Side-chain edits to a nanobody against Spiroplasma holo-[acyl-carrier-protein] synthase

The starting design was a 122-residue nanobody, modelled with all three CDR loops against a largely helical surface of Spiroplasma holo-[acyl-carrier-protein] synthase. Every structure and binding outcome here was computed, and none was measured in an experiment.

Target sequence: MKNVGIDIIEINRMQLKPEFIKRYLSQEEWKEFQTLATEFSKKQFLASKWALKEAIYKALPSEHLVFDQINITENEYGQPTVKIKDYQISLSLSHNQTNVVAIAICH

Starting nanobody: EVQLVESGGGLVQPGGSLTLSCAASGFTFDFYAMAWYRQAPGKKRELVAGIDPLGGTLYADSVKGRFTISRDNAKNSVYLQMNSLRAEDTAVYYCAASEFSFSRLRRSADYWGQGTLVTVSS

Predicted starting complex, target first:
């Protein structure tokens, strides 16, 4: 089964409330978030994770994913990756100063 | 205990307006995507409008330009302003909630209200 998910989000809409953030970042992502210095880098990070997780969720219509249980990492080429069961998932992300776009393809 | 309580339904003439309200309790409202669904007799329940925790909105094509969804996090409430009502808008309207996103909500809402009837008739 092949499915595609896509999402776009405006960076400035991201909230910086810790109790909100912790509900959708994994523990490893939360640790990384805490190392970020500027409001913009924090919001861009949050928007990126949100858009990727939304895209992943859309690409896996039979799964009940919980966002804080999705851990997005990067491979040696800087590409986002994720491990969910035995699914083969390709991820890509792009952004400018205002928006993030994410795509997930389940092969 | 989670509750979603709809109000504001009633009988209205074509071209009229109504405002539906949904009061939420028992969960952290700010973190939830909220939506209005409707179900006419003999039809499947359909999404009318949604609003996510970040303020993003979406609308069914059939109501675009006529209906407006909004939320008031201080009052734990979501609203549906319905203008230029048509007979085809007659349905029971349900408030629904799911954590974070429309995608979760559209697949399987965490919570549903009991519904409020809107009748558009001459």
């Amino acid at each position: 089964m092949k499915n595609v998910g896509i999402d776009i989000i405006e960076i400035n809409r991201m909230q910086l409330k810790p109790e909100f953030i912790k509900r959708y970042l994994s523990q490893e992502e939360w640790k990384e978030f805490q190392t970020l210095a500027t409001e913009f880098s924090k919001k861009q990070f949050l928007a990126s994770k949100w858009a990727l997780k939304e895209a992943i969720y859309k690409a896996l219509p039979s799964e009940h994913l919980v966002f804080d249980q999705i851990n997005i990492t990067e491979n040696e080429y800087g590409q986002p990756t994720v491990k969910i069961k035995d699914y083969q998932i390709s991820l890509s992300l792009s952004h400018n100063q205002t928006n993030v776009v994410a795509i997930a393809i389940c092969h | 205990e989670v509750q979603l309580v709809e109000s504001g339904g009633g009988l209205v003439q074509p071209g009229g307006s109504l405002t539906l309200s949904c009061a939420a309790s028992g969960f952290t409202f700010d973190f939830y995507a909220m939506a209005w669904y409707r179900q006419a007799p003999g039809k499947k329940r359909e999404l009318v409008a949604g609003i996510d925790p970040l303020g993003g909105t979406l609308y069914a094509d059939s109501v675009k330009g006529r209906f407006t969804i909004s939320r008031d996090n201080a009052k734990n409430s979501v609203y549906l302003q319905m203008n230029s009502l048509r007979a085809e808008d007659t349905a029971v309207y349900y408030c629904a909630a799911s954590e974070f996103s429309f995608s979760r909500l559209r697949r399987s809402a965490d919570y549903w209200g009991q519904g409020t009837l809107v009748t558009v008739s001459s």

Residues are numbered sequentially along each chain, without an antibody numbering scheme. The binder's Phe31, Pro53, Leu54 and Phe100 gathered around target Phe20, with Leu54 and Phe100 also reaching target Trp50. Binder Asp30 and Glu99 formed salt bridges with target Lys17 and Arg23, respectively. Further along CDR3, Ser101 and Ser103 hydrogen-bonded to target Glu54, Arg104 rested on target Tyr57, and Arg107 hydrogen-bonded to the target backbone at Tyr57, Leu60, Pro61 and Glu63. Each trial edited the parent sequence, meaning the best binder up to that point, and was compared with it.

Trial 1. D52Y was predicted to be strongly deleterious. Asp52, in CDR2, had made no steady contact with the target, and the tyrosine variant could not be placed reliably. No lost contact explained the result, though a large ring may have been hard to fit without disturbing the loop.

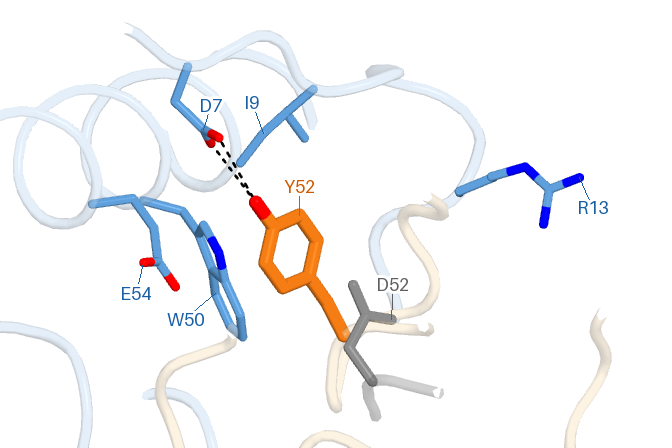
D52Y near target Arg13, Trp50 and Glu54, with the old side chain gray, the new one orange and target residues blue. These views use one predicted model apiece and draw its polar contacts as dashes; the discussion ignores those that don't recur across predictions.

Trial 2. Y32L and F100N together were predicted to diminish binding. Binder Tyr32 had no lasting target contact, whereas Phe100 had nestled among target Phe20, Arg23, Tyr24 and Trp50. The variant's binding mode was uncertain. A small polar amide probably suited that aromatic patch poorly, but the effect of Y32L could not be separated.

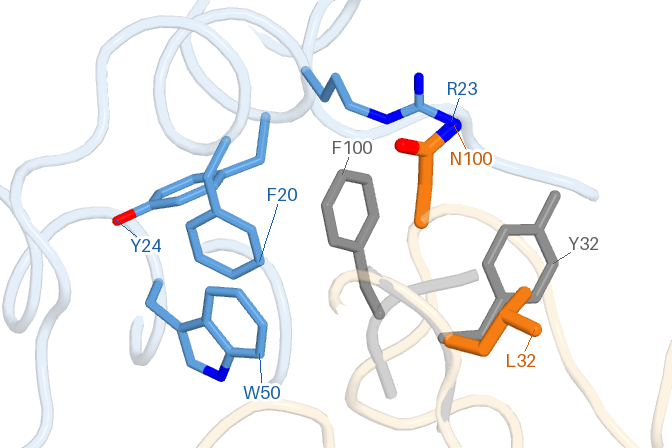
F100N and Y32L, overlaid on the parent's pose, with target Phe20, Arg23, Tyr24 and Trp50.

Trial 3. With F102L, predicted affinity increased, and the variant became the parent sequence. Neither side chain at this CDR3 position engaged the target steadily. Nearby, binder Arg104 gained a hydrogen bond to the backbone of target Leu65, while binder Ser103 stopped leaning on target Tyr57. Direct contacts did not explain the gain; the loop may have settled differently.

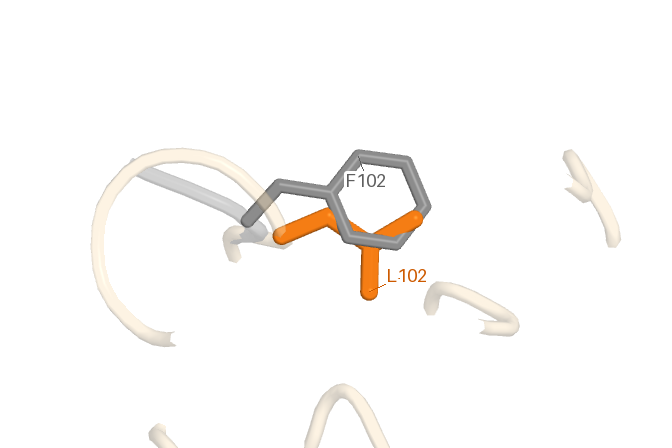
F102L, with no target residue close enough to be drawn.

Trial 4. G56Y with R104K was predicted to be beneficial, and both edits were carried forward. In CDR2, Gly56 had only grazed target Arg13, but Tyr56 lay against target Ile9 and Arg13 and hydrogen-bonded to the backbone of Glu10. Binder Lys104 stayed on target Tyr57 without arginine's bond to the Leu65 backbone, and binder Pro53 reached target Trp50. The surface newly covered by tyrosine was a plausible source of the gain, although neither edit was tried alone.

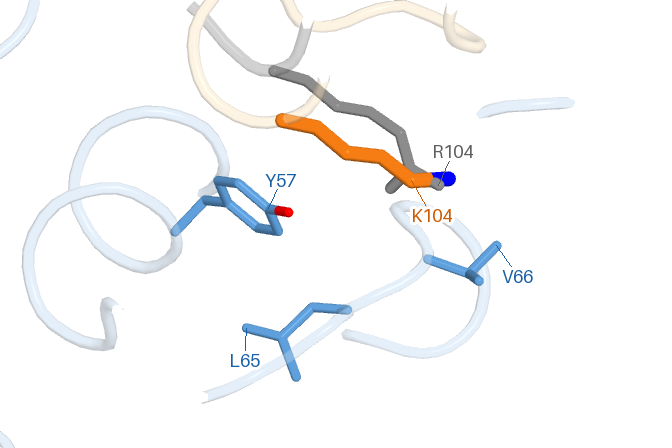
R104K beside target Tyr57, Leu65 and Val66.

Trial 5. L54I and F100Y were predicted to be harmful as a pair and were not kept. Binder Ile54 retained the main-chain hydrogen bond to target Arg13, but met Arg13 and Phe20 where leucine had met Ile9, Met14 and Trp50. Binder Tyr100 held on to target Trp50 and Phe67 and bonded to the Phe67 backbone, while leaving Phe20, Arg23 and Tyr24. Binder Pro53, Ser103 and Arg107 also lost contacts, although Asp30 regained its salt bridge to target Lys17. Together, the edits seemed to loosen the hydrophobic centre.

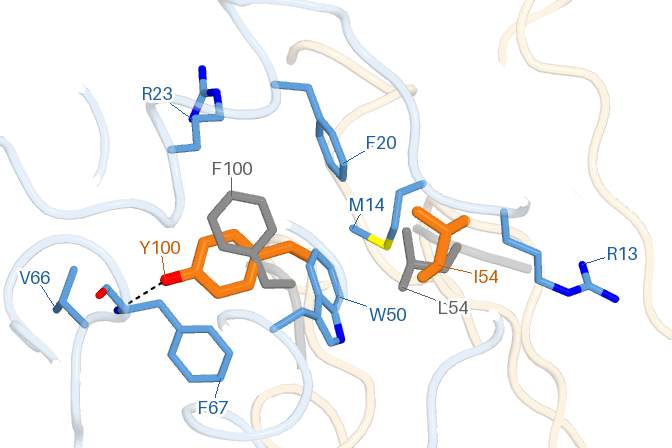
F100Y and L54I among target Arg13, Met14, Phe20, Trp50 and Phe67.

Trial 6. Y56P was predicted to diminish binding sharply, so Tyr56 stayed. Proline merely brushed target Arg13, giving up tyrosine's packing against Ile9 and Arg13 and its bond to the Glu10 backbone. Binder Pro53 also came away from target Trp50. This supported the value of the tyrosine's contacts, though proline's rigid backbone may have added a penalty of its own.

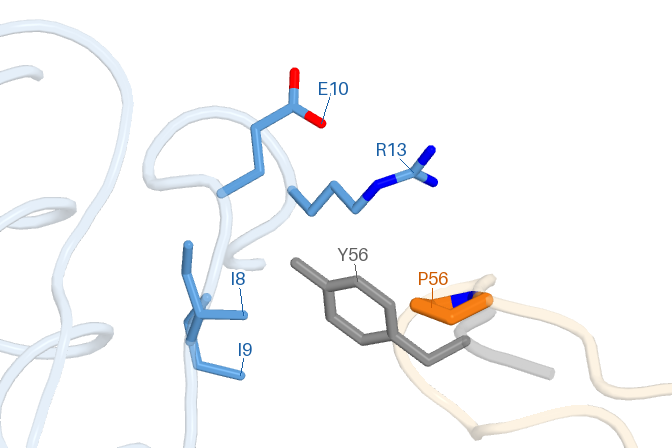
Y56P with target Ile8, Ile9, Glu10 and Arg13.

Trial 7. F31Q plus G55Y was predicted to be neutral, leaving the parent sequence unchanged. Like phenylalanine, binder Gln31 lay against target Phe20 and Arg23, and it traded packing on Glu19 for hydrogen bonds to the Glu19 backbone and to Arg23. Binder position 55 scarcely reached target Arg13 with either residue, and binder Asp30 paired with target Lys17. Polar contacts may have made up for the missing ring at position 31.

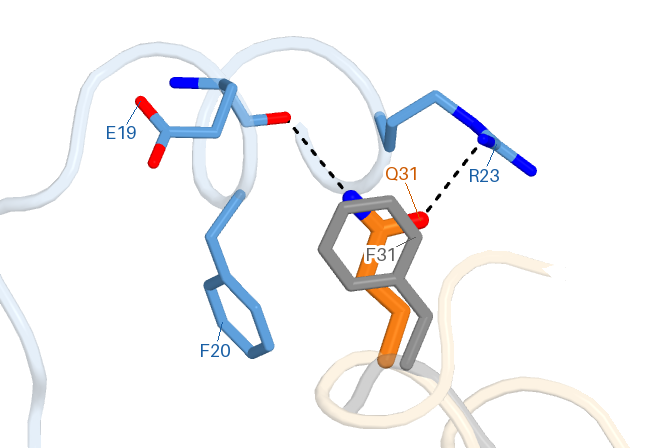
F31Q next to target Glu19, Phe20 and Arg23.

Trial 8. After E99K, predicted affinity decreased, and the edit was dropped. Binder Glu99 had formed a salt bridge with target Arg23, and lysine put a positive charge beside that same arginine. Turning an attraction into a repulsion was the likely cost.

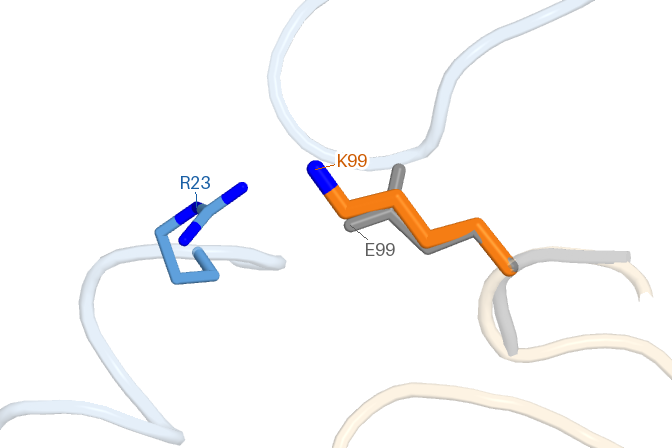
E99K and target Arg23.

Trial 9. F100G was predicted to be deleterious and was set aside. The binder's phenyl ring had touched target Phe20, Arg23, Tyr24, Trp50 and Phe67, and glycine kept none of these contacts. As a lone edit, it showed that position 100 mattered in the model, presumably because the ring filled space among the target's aromatic side chains.

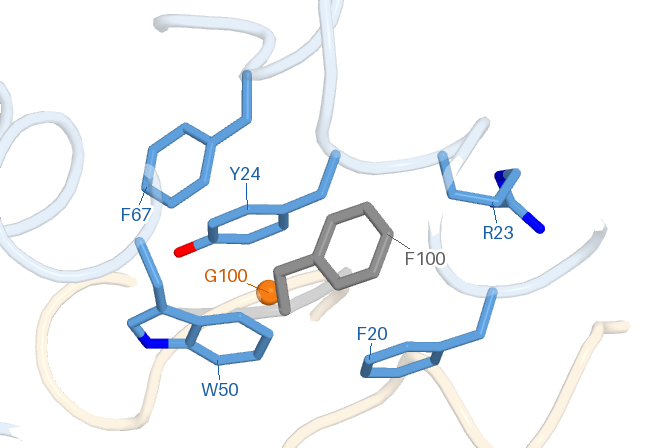
F100G with target Phe20, Arg23, Tyr24, Trp50 and Phe67.

Trial 10. D30Y with F100Y was predicted to be harmless, but brought no gain and was not adopted. Binder Tyr30 rested on target Phe20, which aspartate had hardly reached. Binder Tyr100 again left target Phe20, Arg23 and Tyr24, staying on Trp50 and Phe67 and hydrogen-bonding to the backbone of Leu65 and Phe67. Binder Phe31 shifted from target Glu19 to Tyr24. Tyrosine at 100 was therefore tolerated in this pairing, perhaps because neighbouring rings covered the surface it vacated.

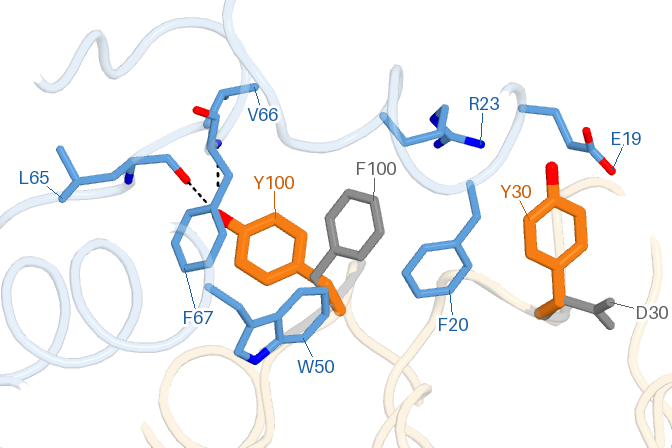
F100Y and D30Y near target Phe20, Trp50, Leu65 and Phe67.

Trial 11. L54Y and F100V were predicted to be very harmful together, and neither was retained. Binder Leu54 had fitted against target Ile9, Met14 and Trp50, adjoining the patch occupied by binder Phe100. No dependable complex emerged for the variant. Enlarging one side chain while shrinking the other may have spoiled the shape match around target Trp50.

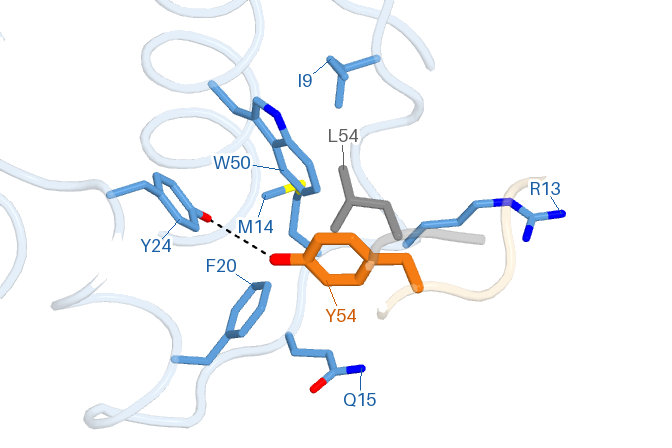
L54Y amid target Ile9, Arg13, Met14, Phe20 and Trp50.

Trial 12. R107K was predicted to be neutral, and the parent sequence kept arginine. Binder Lys107 preserved the hydrogen bonds to the target backbone at Tyr57, Leu60, Pro61 and Glu63, along with packing against Tyr57 and Pro61. Only the bond to the Tyr57 side chain disappeared. Either long, positively charged residue seemed able to satisfy the carbonyls exposed where this target helix ends.

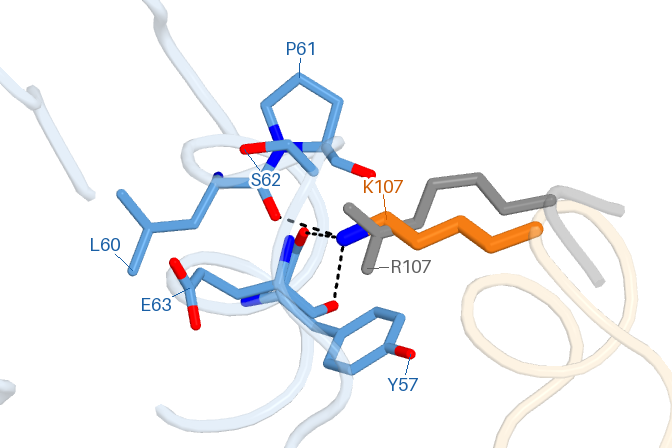
R107K beside target Tyr57, Leu60, Pro61 and Glu63.

Trial 13. With L54E and F100D, predicted affinity decreased steeply, and both edits were discarded. The variant had no trustworthy placement on the target. The binder's Leu54 and Phe100 had covered mostly nonpolar surface around target Trp50, where burying carboxylates would probably strip them of water with little compensation.

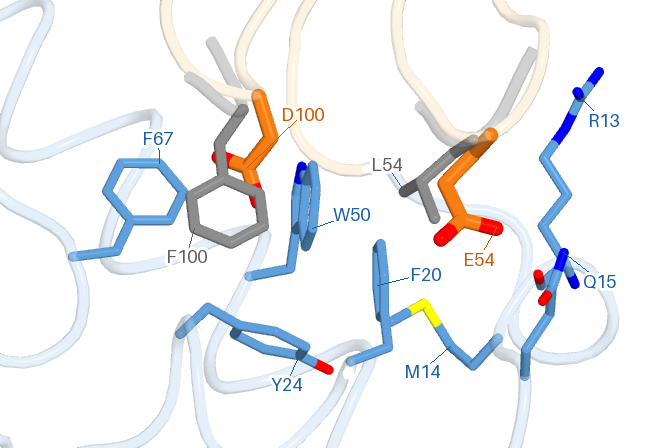
F100D and L54E, superimposed on the parent's pose, with target Met14, Phe20, Tyr24, Trp50 and Phe67.

Trial 14. D30E and K104I were predicted to boost binding, and both entered the parent sequence. Binder Asp30 had only skimmed target Phe20, whereas the longer Glu30 formed a salt bridge with target Lys17. Binder Ile104 kept lysine's contact with target Tyr57 and added Phe67. Meanwhile, binder Ser103 left target Lys58, and binder Arg107 lost its bond to the target Tyr57 side chain. Better charge pairing, extra nonpolar packing or both could have produced the gain.

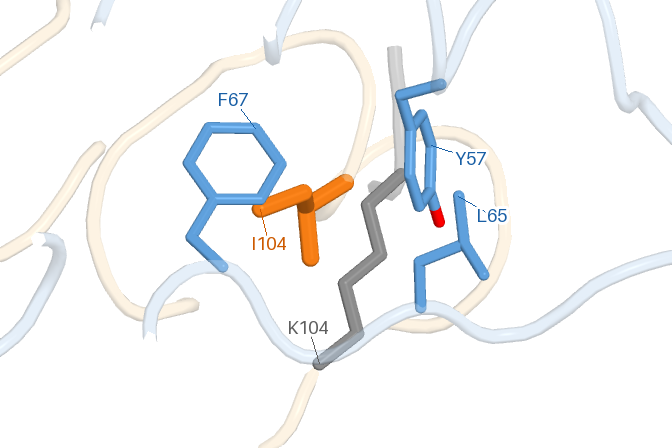
K104I with target Tyr57, Leu65 and Phe67.

Trial 15. F100W was predicted to be harmless, with no advantage, so phenylalanine remained. Binder Trp100 met the same target residues: Phe20, Arg23, Tyr24, Trp50 and Phe67. The patch apparently had room for a larger aromatic ring but offered it no new partners.

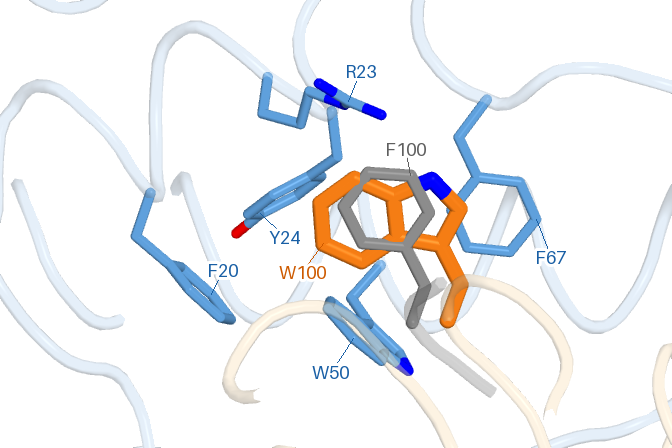
F100W among target Phe20, Arg23, Tyr24, Trp50 and Phe67.

Trial 16. R107L was predicted to be highly deleterious and was rejected. Binder Leu107 still lay against target Tyr57 and Pro61, but could not donate arginine's hydrogen bonds to the backbone of Tyr57, Leu60 and Glu63. Given that lysine had been tolerated, this position appeared to need a positively charged donor as well as packing.

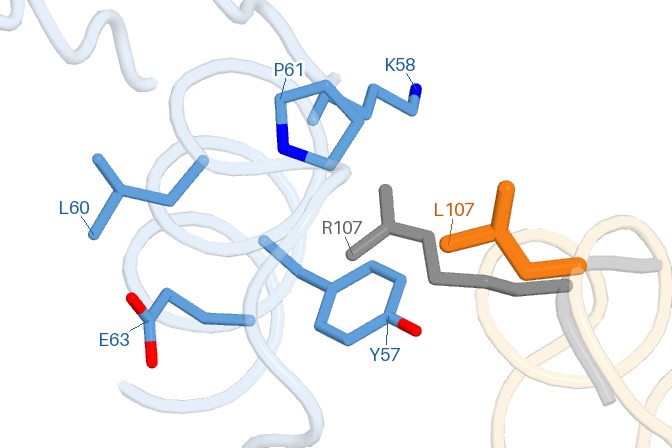
R107L near target Tyr57, Leu60, Pro61 and Glu63.

Trial 17. G55L with S101I was predicted to diminish binding greatly, and the parent sequence stood. Binder Leu55, like glycine, made only glancing contact with target Arg13. Binder Ile101 pressed against target Glu54 and Phe67, replacing serine's hydrogen bond to Glu54. Along CDR3, Ser103 moved from target Tyr57 to Lys58, Ile104 lost target Phe67, and Arg107 lost its bond to the target Glu63 backbone. Covering a carboxylate with a bulky nonpolar group may have unsettled the loop, although G55L could also have contributed.

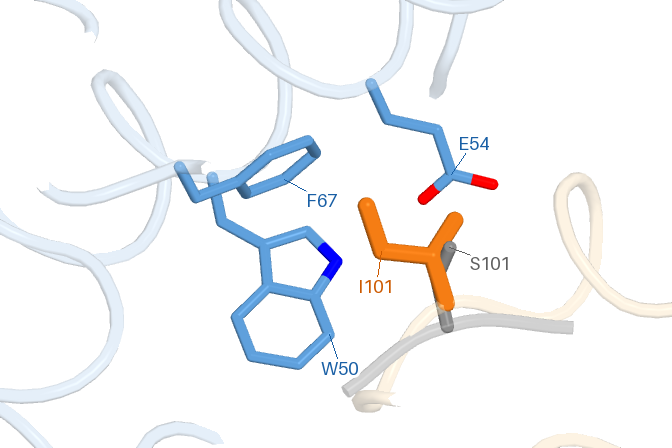
S101I next to target Trp50, Glu54 and Phe67.

Trial 18. E30D and L54K brought a large decrease in predicted affinity and were not carried forward. In the parent, binder Glu30 had paired with target Lys17, and binder Leu54 had sat against target Arg13, Met14 and Trp50. The variant could not be positioned with confidence. Earlier designs had accommodated Asp30, so suspicion fell on placing lysine at a largely nonpolar site beside target Arg13, though that edit was not isolated.

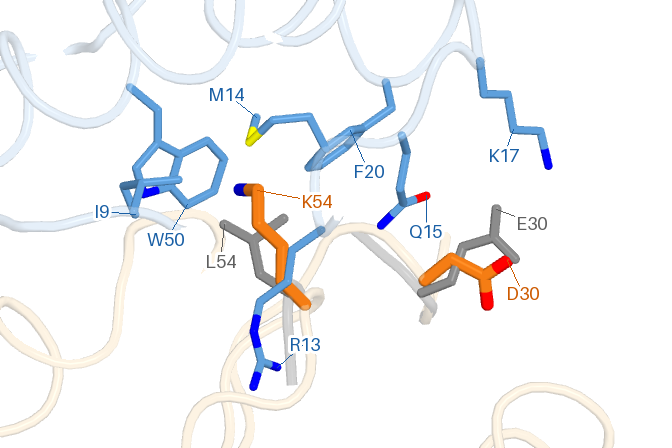
L54K and E30D, laid over the parent's pose, with target Arg13, Met14, Lys17 and Trp50.

Trial 19. L54I with I104Y was predicted to be harmful, and the parent sequence was retained. Binder Ile54 kept target Trp50 and the main-chain bond to Arg13, but exchanged packing on Arg13 and Met14 for Ile9. Binder Tyr104 stayed on target Tyr57 and met His64 instead of Phe67. Binder Ser101 and Leu102 gained contacts, but binder Asp52 came close to the like-charged target Glu54, and binder Arg107 lost its bond to the target Leu60 backbone. Both L54I variants had lost target Met14, hinting that leucine's shape fitted better, although each carried a second edit.

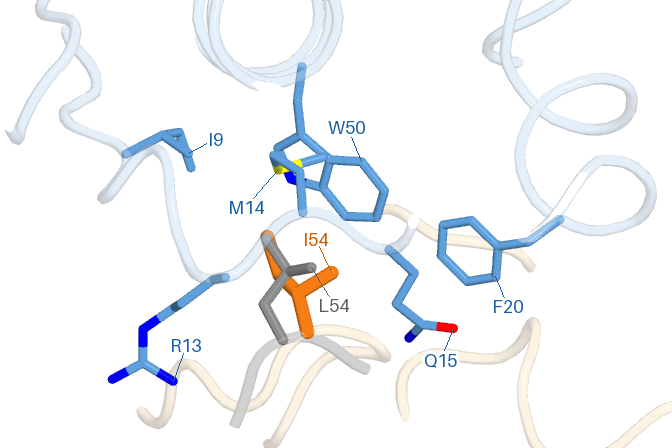
L54I with target Ile9, Arg13, Met14 and Trp50.

The best design overall came from trial 14 and differed from the start by D30E, G56Y, F102L and R104I. Its predicted binding was far better than that of the starting design, and its interface was modelled with moderate confidence.

Final nanobody: EVQLVESGGGLVQPGGSLTLSCAASGFTFEFYAMAWYRQAPGKKRELVAGIDPLGYTLYADSVKGRFTISRDNAKNSVYLQMNSLRAEDTAVYYCAASEFSLSILRRSADYWGQGTLVTVSS

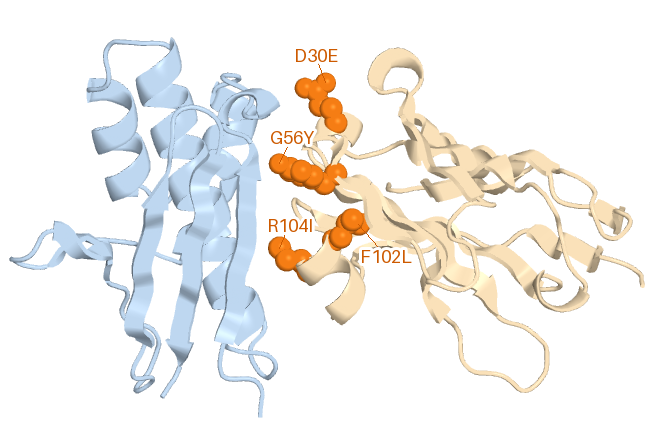
The whole final complex, with the target pale blue, the binder pale orange and side chains that differ from the start as orange spheres.

Against this target, the predictions favored a hydrophobic centre, with binder Leu54 against target Met14 and Trp50 and an aromatic residue at binder position 100 among target Phe20, Tyr24, Trp50 and Phe67. Phenylalanine and tryptophan served about equally there, while tyrosine was tolerated in one pairing. Binder Tyr56 extended the interface to the target strand at Ile9 and Glu10. Ile104 and Glu30 were favored as a pair, and Leu102 was preferred to phenylalanine despite making no steady contact.

Around that centre, the predictions favored matched polar partners: an acidic residue at binder 99 for target Arg23, and arginine or lysine at binder 107 for the target backbone from Tyr57 to Glu63. Small hydroxyl side chains at binder 101 and 103 suited target Glu54, although 101 was edited only in a pair and 103 never. The predictions disfavored tyrosine at 52, proline at 56, lysine at 99, glycine at 100 and leucine at 107. Paired edits also argued against charged or differently shaped residues at 54, smaller nonaromatic ones at 100 and nonpolar bulk at 101.